A nanobody against a SUKH-3 domain protein

The starting design is a 122-residue nanobody that sits across strands, helices and loops of a SUKH-3 domain-containing protein from Actinomycetes.

Target sequence: MRGPWRMRFAEAGLIMHEAAERFLAEFGGLYVNVHGPGISVARTPFEFDPELLIGEEDRFTAWSEEIGRHIFPLGELDEGRHDLGIDEFSEIYLVDRWAATFGRMPQAMENLVLGVKPRRLTG

Starting nanobody: QVQLVETGGGLVQAGGSLRLSCAASGNVSSIFAMGWYRQAPGKQRELVAAILISGRIAYADSVQGRFTISRDNAKNAVYLQMNSLTPEDTAVYFCNAFTLTTRRSGLDNDYWGQGTQVTVSS

Computed backbone of the complex, before any changes:
Amino acid sequence: MRGPWRMRFAEAGLIMHEAAERFLAEFGGLYVNVHGPGISVARTPFEFDPELLIGEEDRFTAWSEEIGRHIFPLGELDEGRHDLGIDEFSEIYLVDRWAATFGRMPQAMENLVLGVKPRRLTG
Amino acid sequence: QVQLVETGGGLVQAGGSLRLSCAASGNVSSIFAMGWYRQAPGKQRELVAAILISGRIAYADSVQGRFTISRDNAKNAVYLQMNSLTPEDTAVYFCNAFTLTTRRSGLDNDYWGQGTQVTVSS
């Protein structure tokens, strides 16, 4: 998945690190439109397309600073209600006015698919 | 598209065992996870067990230790061994296959079998 978003994010200080590049090479463009019961929470839709997150750069830079990681934008969760991001250790985050972690890849992708509740971060 | 066929349901006494089978056909290379859901009358469908392409297995708390999911990759089939059954396990059991797709494909992510009735008598 390539587009002007890579340059746009880089101009905001969001540099696409190796973990983000590998993730998007495999899962970029992926769209999951499911609802219903999961392991600990309902399964909800998600999509991996960084272009959807143009305009949200400040949220990612702020959370990157708060957490001490380089969180790069990946896409959206729950029909755009939350943003998704990935750090340099392949950890996948829910990003909103609060943040949570799905853990590291590949388990993070599995947790999204199965409906496993992410662990809320204290910020 | 993916088609799923379940077998193995039936009537069993409490404390007994049943083994459910589900065979997948069609575009089986797109499957990311397979599993079993169940739905009792008047209740919402719930996830029972899943096995992912990675081999990771997940169980609902209510069946942990009693049920075992397994997979035969050569047959594109999954099995649910159900031991120590109780009347609370009575439900229609549905095989599920989950696939990863792109928005432009228009393809569904979830595929379901027809369901097989499991009835546990006391």

Numbering runs sequentially along each chain, without an antibody scheme. CDR3 follows the target from L30 to V34, hydrogen-bonding to its backbone. CDR1 and CDR2 meet the helix carrying target E110, V113 and L114, while framework residues Y37 and L47 rest against the target loop from P37 to I39. All structures and binding effects here are computed rather than measured, and could be mistaken.

1. All told, the variant with R56Y, A58S, Y59P and R103F is predicted to bind much more weakly than the starting design. It has no reliable placement on the target, so I can only read the old contacts. Binder R56 and R103 formed salt bridges with target E110 and E47, respectively, and A58 and, marginally, Y59 touched target I39. Losing both bridges could be costly, as could proline in a strand, but the effects cannot be separated.

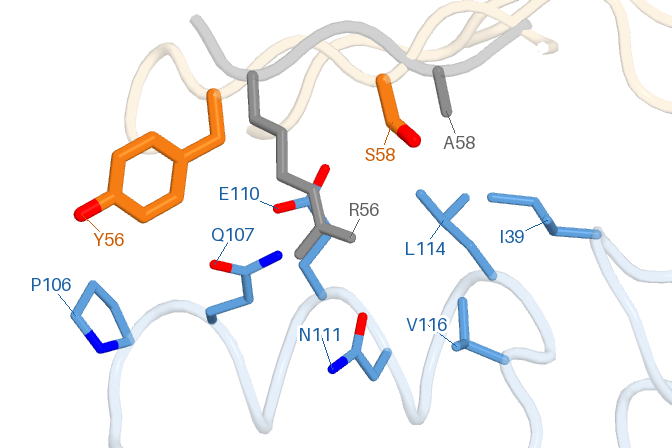
R56Y and A58S near target I39, E110, N111 and L114, with old side chains gray, new ones orange and target residues blue. These views use one predicted model apiece and draw its polar contacts as dashes; the description keeps to bonds found in a majority of the models.

2. The T101V variant looks, in the prediction, like a worse binder than the starting design. In CDR3, T101 hydrogen-bonds to the backbone of target Y31 through both its main chain and its hydroxyl. Valine, similar in shape but without the hydroxyl, only grazes target L30, and binder N109 also loses its bond to Y31. The hydroxyl probably helps align this version of the loop.

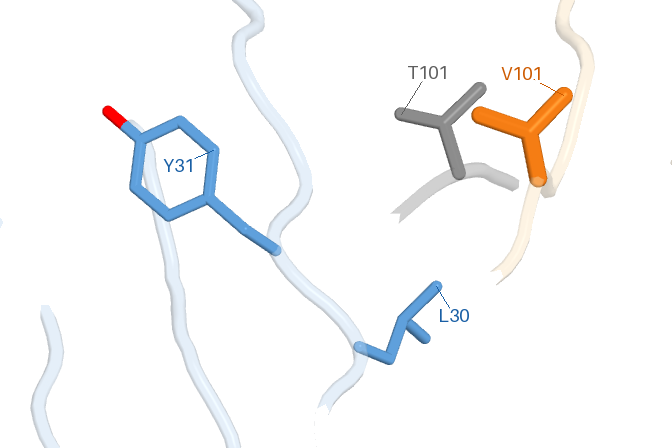
T101V beside target L30 and Y31.

3. Think of V28T as a predicted downgrade to binding. Neither residue at this CDR1 position keeps contact with the target. Binder N109 loses its hydrogen bond to the backbone of target Y31, but the contacts do not explain how the effect gets there.

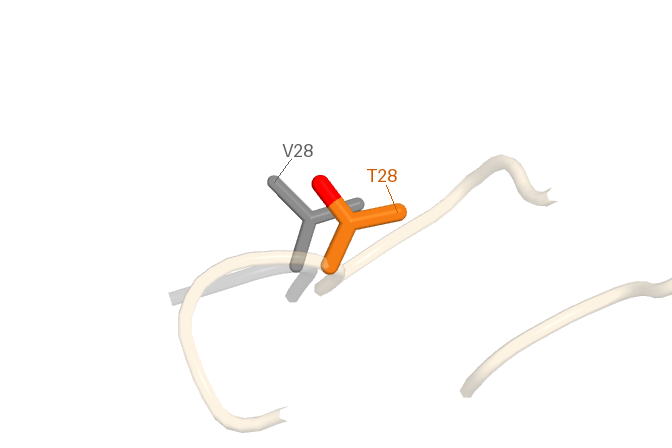
V28T, with no target residue close enough to draw.

4. Overall, the L100W variant is expected to bind far more weakly. In CDR3, L100 lies against target L30, and with tryptophan no dependable complex emerges. I suspect the indole is too bulky for this hydrophobic spot.

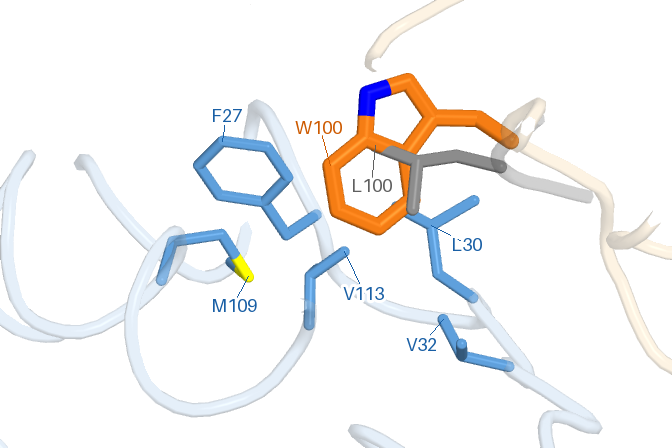
L100W among target F27, L30, V32, M109 and V113.

5. The variant combining R56N, A58L, T101Y and N109W is modelled as a much worse binder than the starting design. Its position on the target is uncertain. It gives up the side chains that pair with target E110 and hydrogen-bond to the backbone at target Y31 and N33, and adds bulk beside target I39. Any of these changes could contribute.

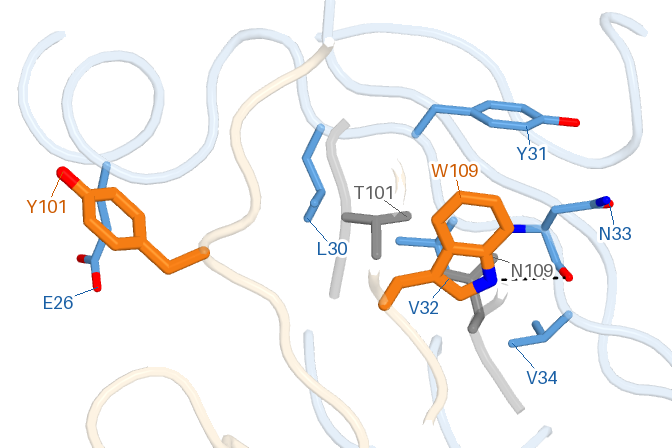
N109W and T101Y along target L30 to V34.

6. T101W amounts to a large downgrade in predicted binding. Like valine, tryptophan merely brushes target L30, and the hydrogen bonds from binder positions 101 and 109 to target Y31 disappear. The heavier penalty suggests that bulk compounds the loss of the hydroxyl.

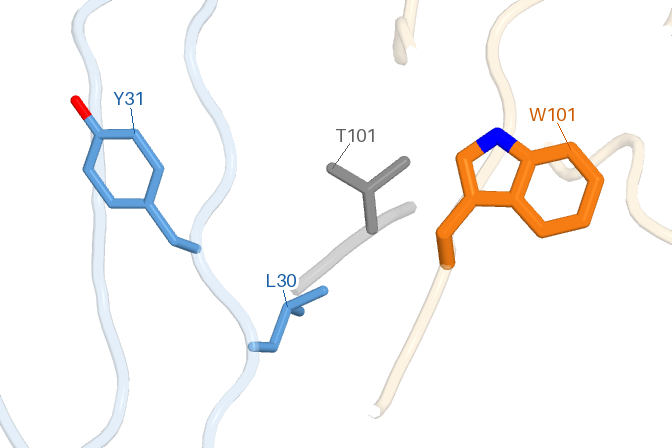
T101W next to target L30 and Y31.

7. Taken together, A50R, R56K, F98L and L100F are predicted to weaken binding greatly. No convincing arrangement is found. Binder F98 covered target V32, V34 and V113, and L100 met target L30, so the hydrophobic centre is reshaped. A long, charged side chain also replaces an alanine just within reach of target L114. I cannot single out one cause.

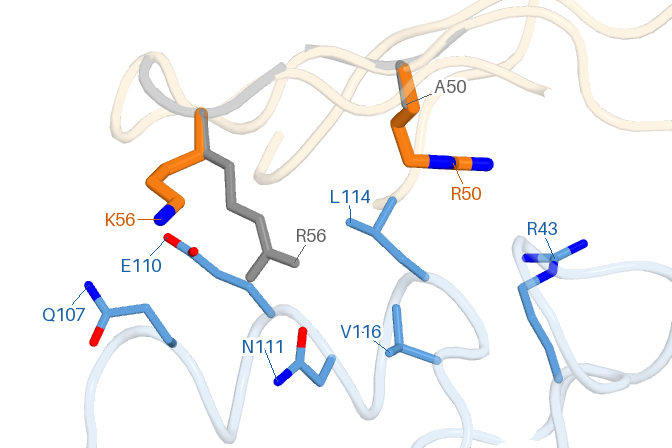
R56K and A50R, laid onto the earlier design's pose, near target R43, E110, N111 and L114.

8. The N109L variant looks like a far worse binder in the calculation. This CDR3 asparagine hydrogen-bonds to the backbone of target Y31 and N33 while lying against V32 and V34. Leucine is about the same size, but its side chain cannot make those bonds, which may be why the nanobody finds no settled position.

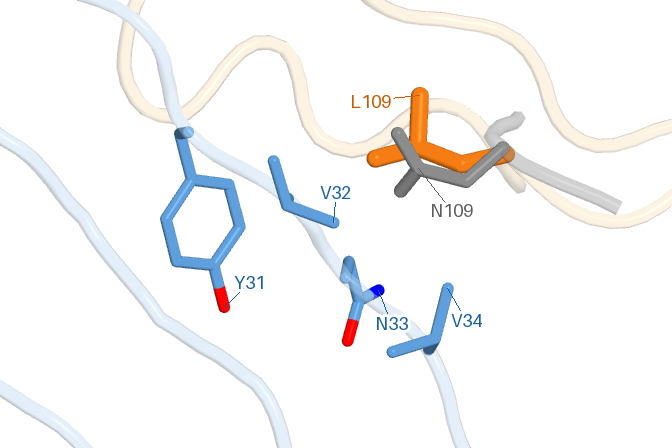
N109L facing target Y31, V32, N33 and V34.

9. Think of L52F, I53S, A58D and T101V together as a predicted upgrade to binding. In CDR2, F52 keeps leucine's contacts with target E110 and L114 and adds V113. Position 58 moves from target I39 to L114, which binder L47 now reaches too, although binder Y37 leaves target P37. Position 53 has no steady contact before or after. V101 retains the main-chain bond to target Y31 that was lost when T101V came alone. Fuller coverage of the hydrophobic helix face may explain the gain, but no single substitution can take credit. All four carry forward in the best design so far.

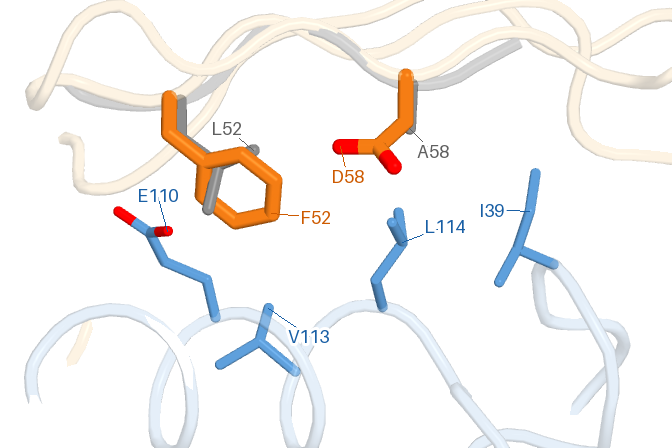
L52F and A58D with target I39, E110, V113 and L114.

10. All told, the F52M variant is predicted to bind more weakly than this new design. Methionine still touches target E110 and L114 but misses V113. Binder L47 also lets go of target L114, while Y37 regains target P37. A broad, rigid ring seems to cover the helix better than a flexible chain.

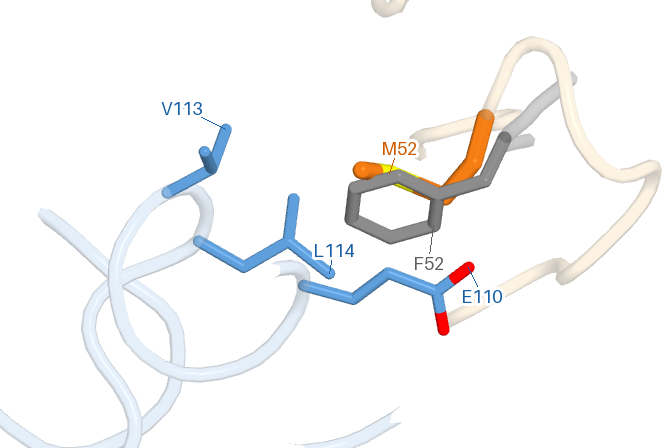
F52M against target E110, V113 and L114.

11. The F52R variant is modelled as a much worse binder than the best design so far. Arginine might in principle pair with target E110, yet no trustworthy binding mode appears. The phenylalanine also covered target V113 and L114, a nonpolar surface that probably accommodates charge poorly.

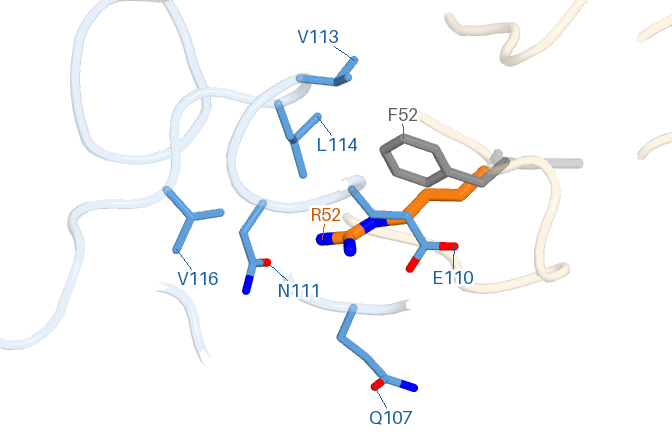
F52R, laid onto the earlier design's pose, near target E110, V113 and L114.

12. Think of V28T, now made on the design from variant 9, as an upgrade to predicted binding. Position 28 still makes no lasting target contact. Elsewhere, binder Y37 recovers target P37, and binder N109 loses touch with target V34. The same substitution hurt the starting design, so its effect appears indirect and dependent on context, and the contacts do not settle why. T28 is kept.

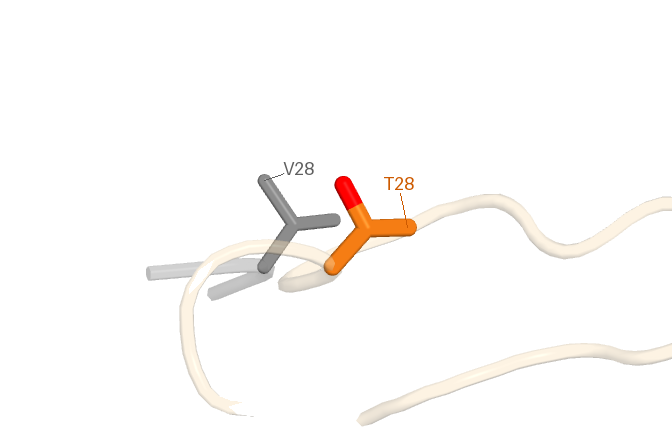
V28T, with no target residue near enough to appear.

13. Overall, the T99L variant is expected to bind more strongly than the best design so far. Neither residue at this CDR3 position steadily touches the target, but binder N109 regains its contact with target V34. Leucine may help shape the loop between the contact residues F98 and L100, though that is an inference. L99 also carries forward.

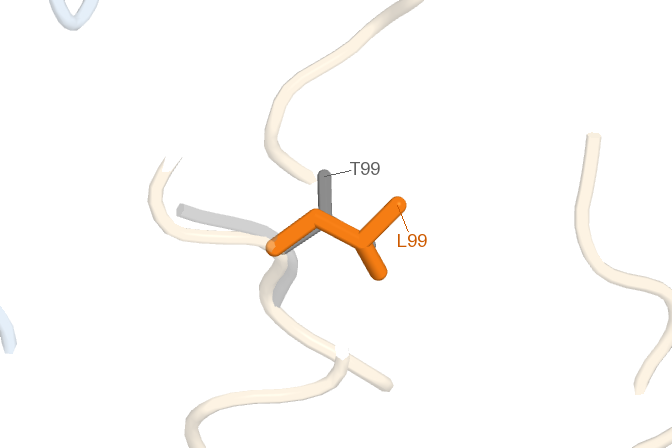
T99L, with no target residue within drawing range.

14. The N109D variant looks, as computed, like a far worse binder than the best design so far. Asparagine rests on target V32 and V34 and hydrogen-bonds to the backbone of N33, whereas aspartate only skims this stretch. Binder T102 and R103 lose the bonds they now make to the backbone of target Y31, and Y37 leaves target P37, although D58 picks up target I39. Since leucine also fared badly, the amide's ability to donate a hydrogen bond probably matters.

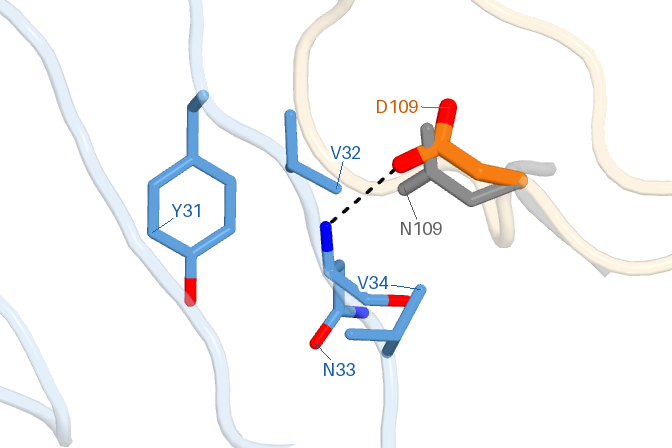
N109D alongside target Y31, V32, N33 and V34.

15. D110Y is a large downgrade to predicted binding. In CDR3, D110 forms a salt bridge with target R43. Tyrosine still hydrogen-bonds to R43 and reaches target V34, and binder T102 gains contact with target G29. However, the charge pair is gone, and framework Y37 and L47 lose contacts with target P37, G38 and L114. The salt bridge may help seat that whole side of the nanobody.

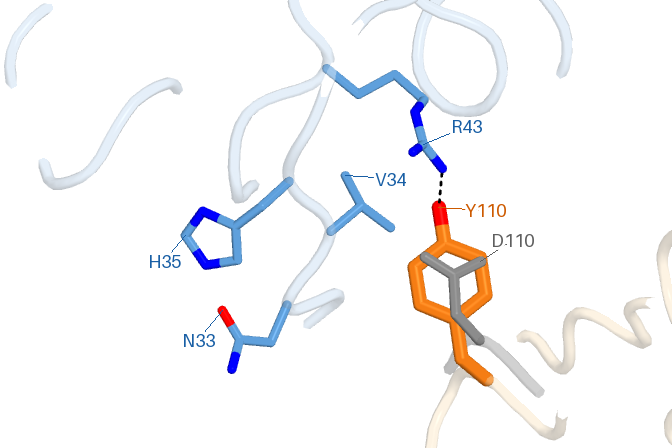
D110Y near target N33, V34, H35 and R43.

16. All told, the S54N variant is predicted to bind more weakly. Both residues hydrogen-bond from CDR2 to target E110, so the contacts leave the difference unexplained. Perhaps the shorter serine makes the bond with better geometry.

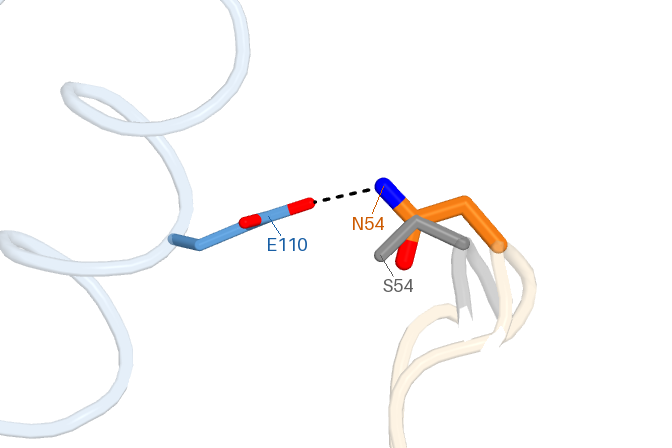
S54N beside target E110.

17. The L100H variant is modelled as a much worse binder than the best design so far. Leucine by now nestles against target L30 and M109, and with histidine the complex is no longer well defined. Together with the tryptophan result, this suggests a site suited to an aliphatic side chain and intolerant of a bulky or polar ring.

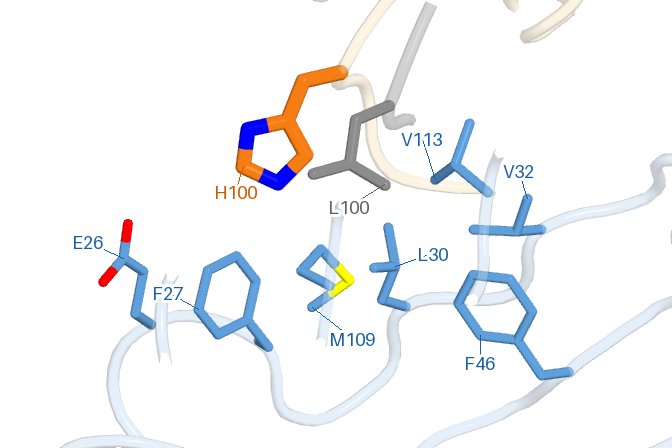
L100H among target F27, L30, V32, F46, M109 and V113.

18. Think of T102Y as a downgrade to computed binding. In CDR3, T102 touches target L30 and hydrogen-bonds to the backbone of G29 and Y31. Tyrosine lies against target G29 and L30 but bonds to the backbone of E26 instead. Binder R103 loses its main-chain bond to target Y31, and binder L100 loses target M109. The larger residue seems to pull the loop out of alignment.

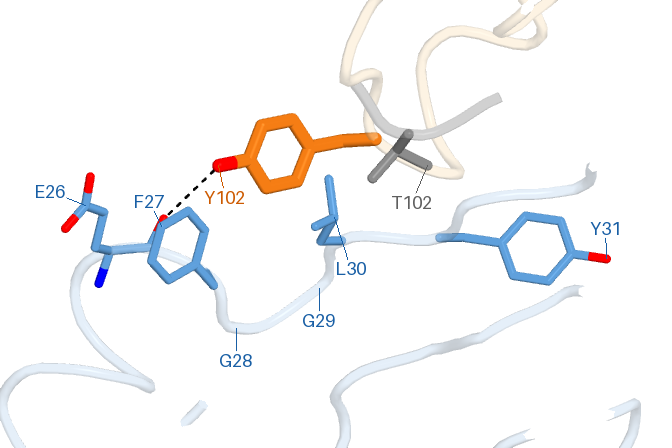
T102Y along target E26 to Y31.

The best design overall is variant 13, which carries V28T, L52F, I53S, A58D, T99L and T101V. It is predicted to bind far better than the starting design, with a confidently modelled interface.

Final sequence: QVQLVETGGGLVQAGGSLRLSCAASGNTSSIFAMGWYRQAPGKQRELVAAIFSSGRIDYADSVQGRFTISRDNAKNAVYLQMNSLTPEDTAVYFCNAFLLVTRRSGLDNDYWGQGTQVTVSS

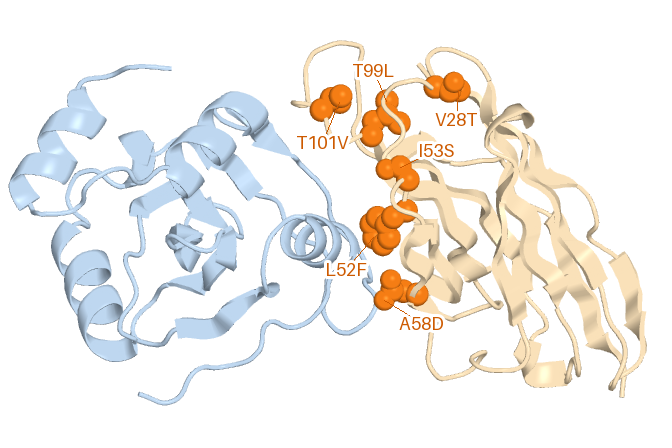
The final complex, with the target pale blue, the binder pale orange and side chains that differ from the start as orange spheres.

Along the target's G29 to N33 backbone, the predictions favor compact hydrogen-bonding partners: threonine at binder position 102 and asparagine at 109, supported by the main chain of R103. Beside them, binder F98 and L100 cover hydrophobic target residues, with leucine preferred at 100. On the target's E110 to L114 helix, they favor phenylalanine at binder 52 and serine at 54. Binder F32, L47 and D58 also touch this helix and R56 pairs with target E110, though none of these is tested alone. Target R43 is best met by the negative charge of binder D110, with framework Y37 and L47 against the nearby loop.

The predictions argue against tryptophan or histidine at binder 100, large aromatics at 101, 102 and 110, leucine or aspartate at 109, and methionine or arginine at 52. They also favor T28 and L99, which have no steady target contact, but the opposite outcomes of V28T show that such a substitution needs judging in the design that will carry it.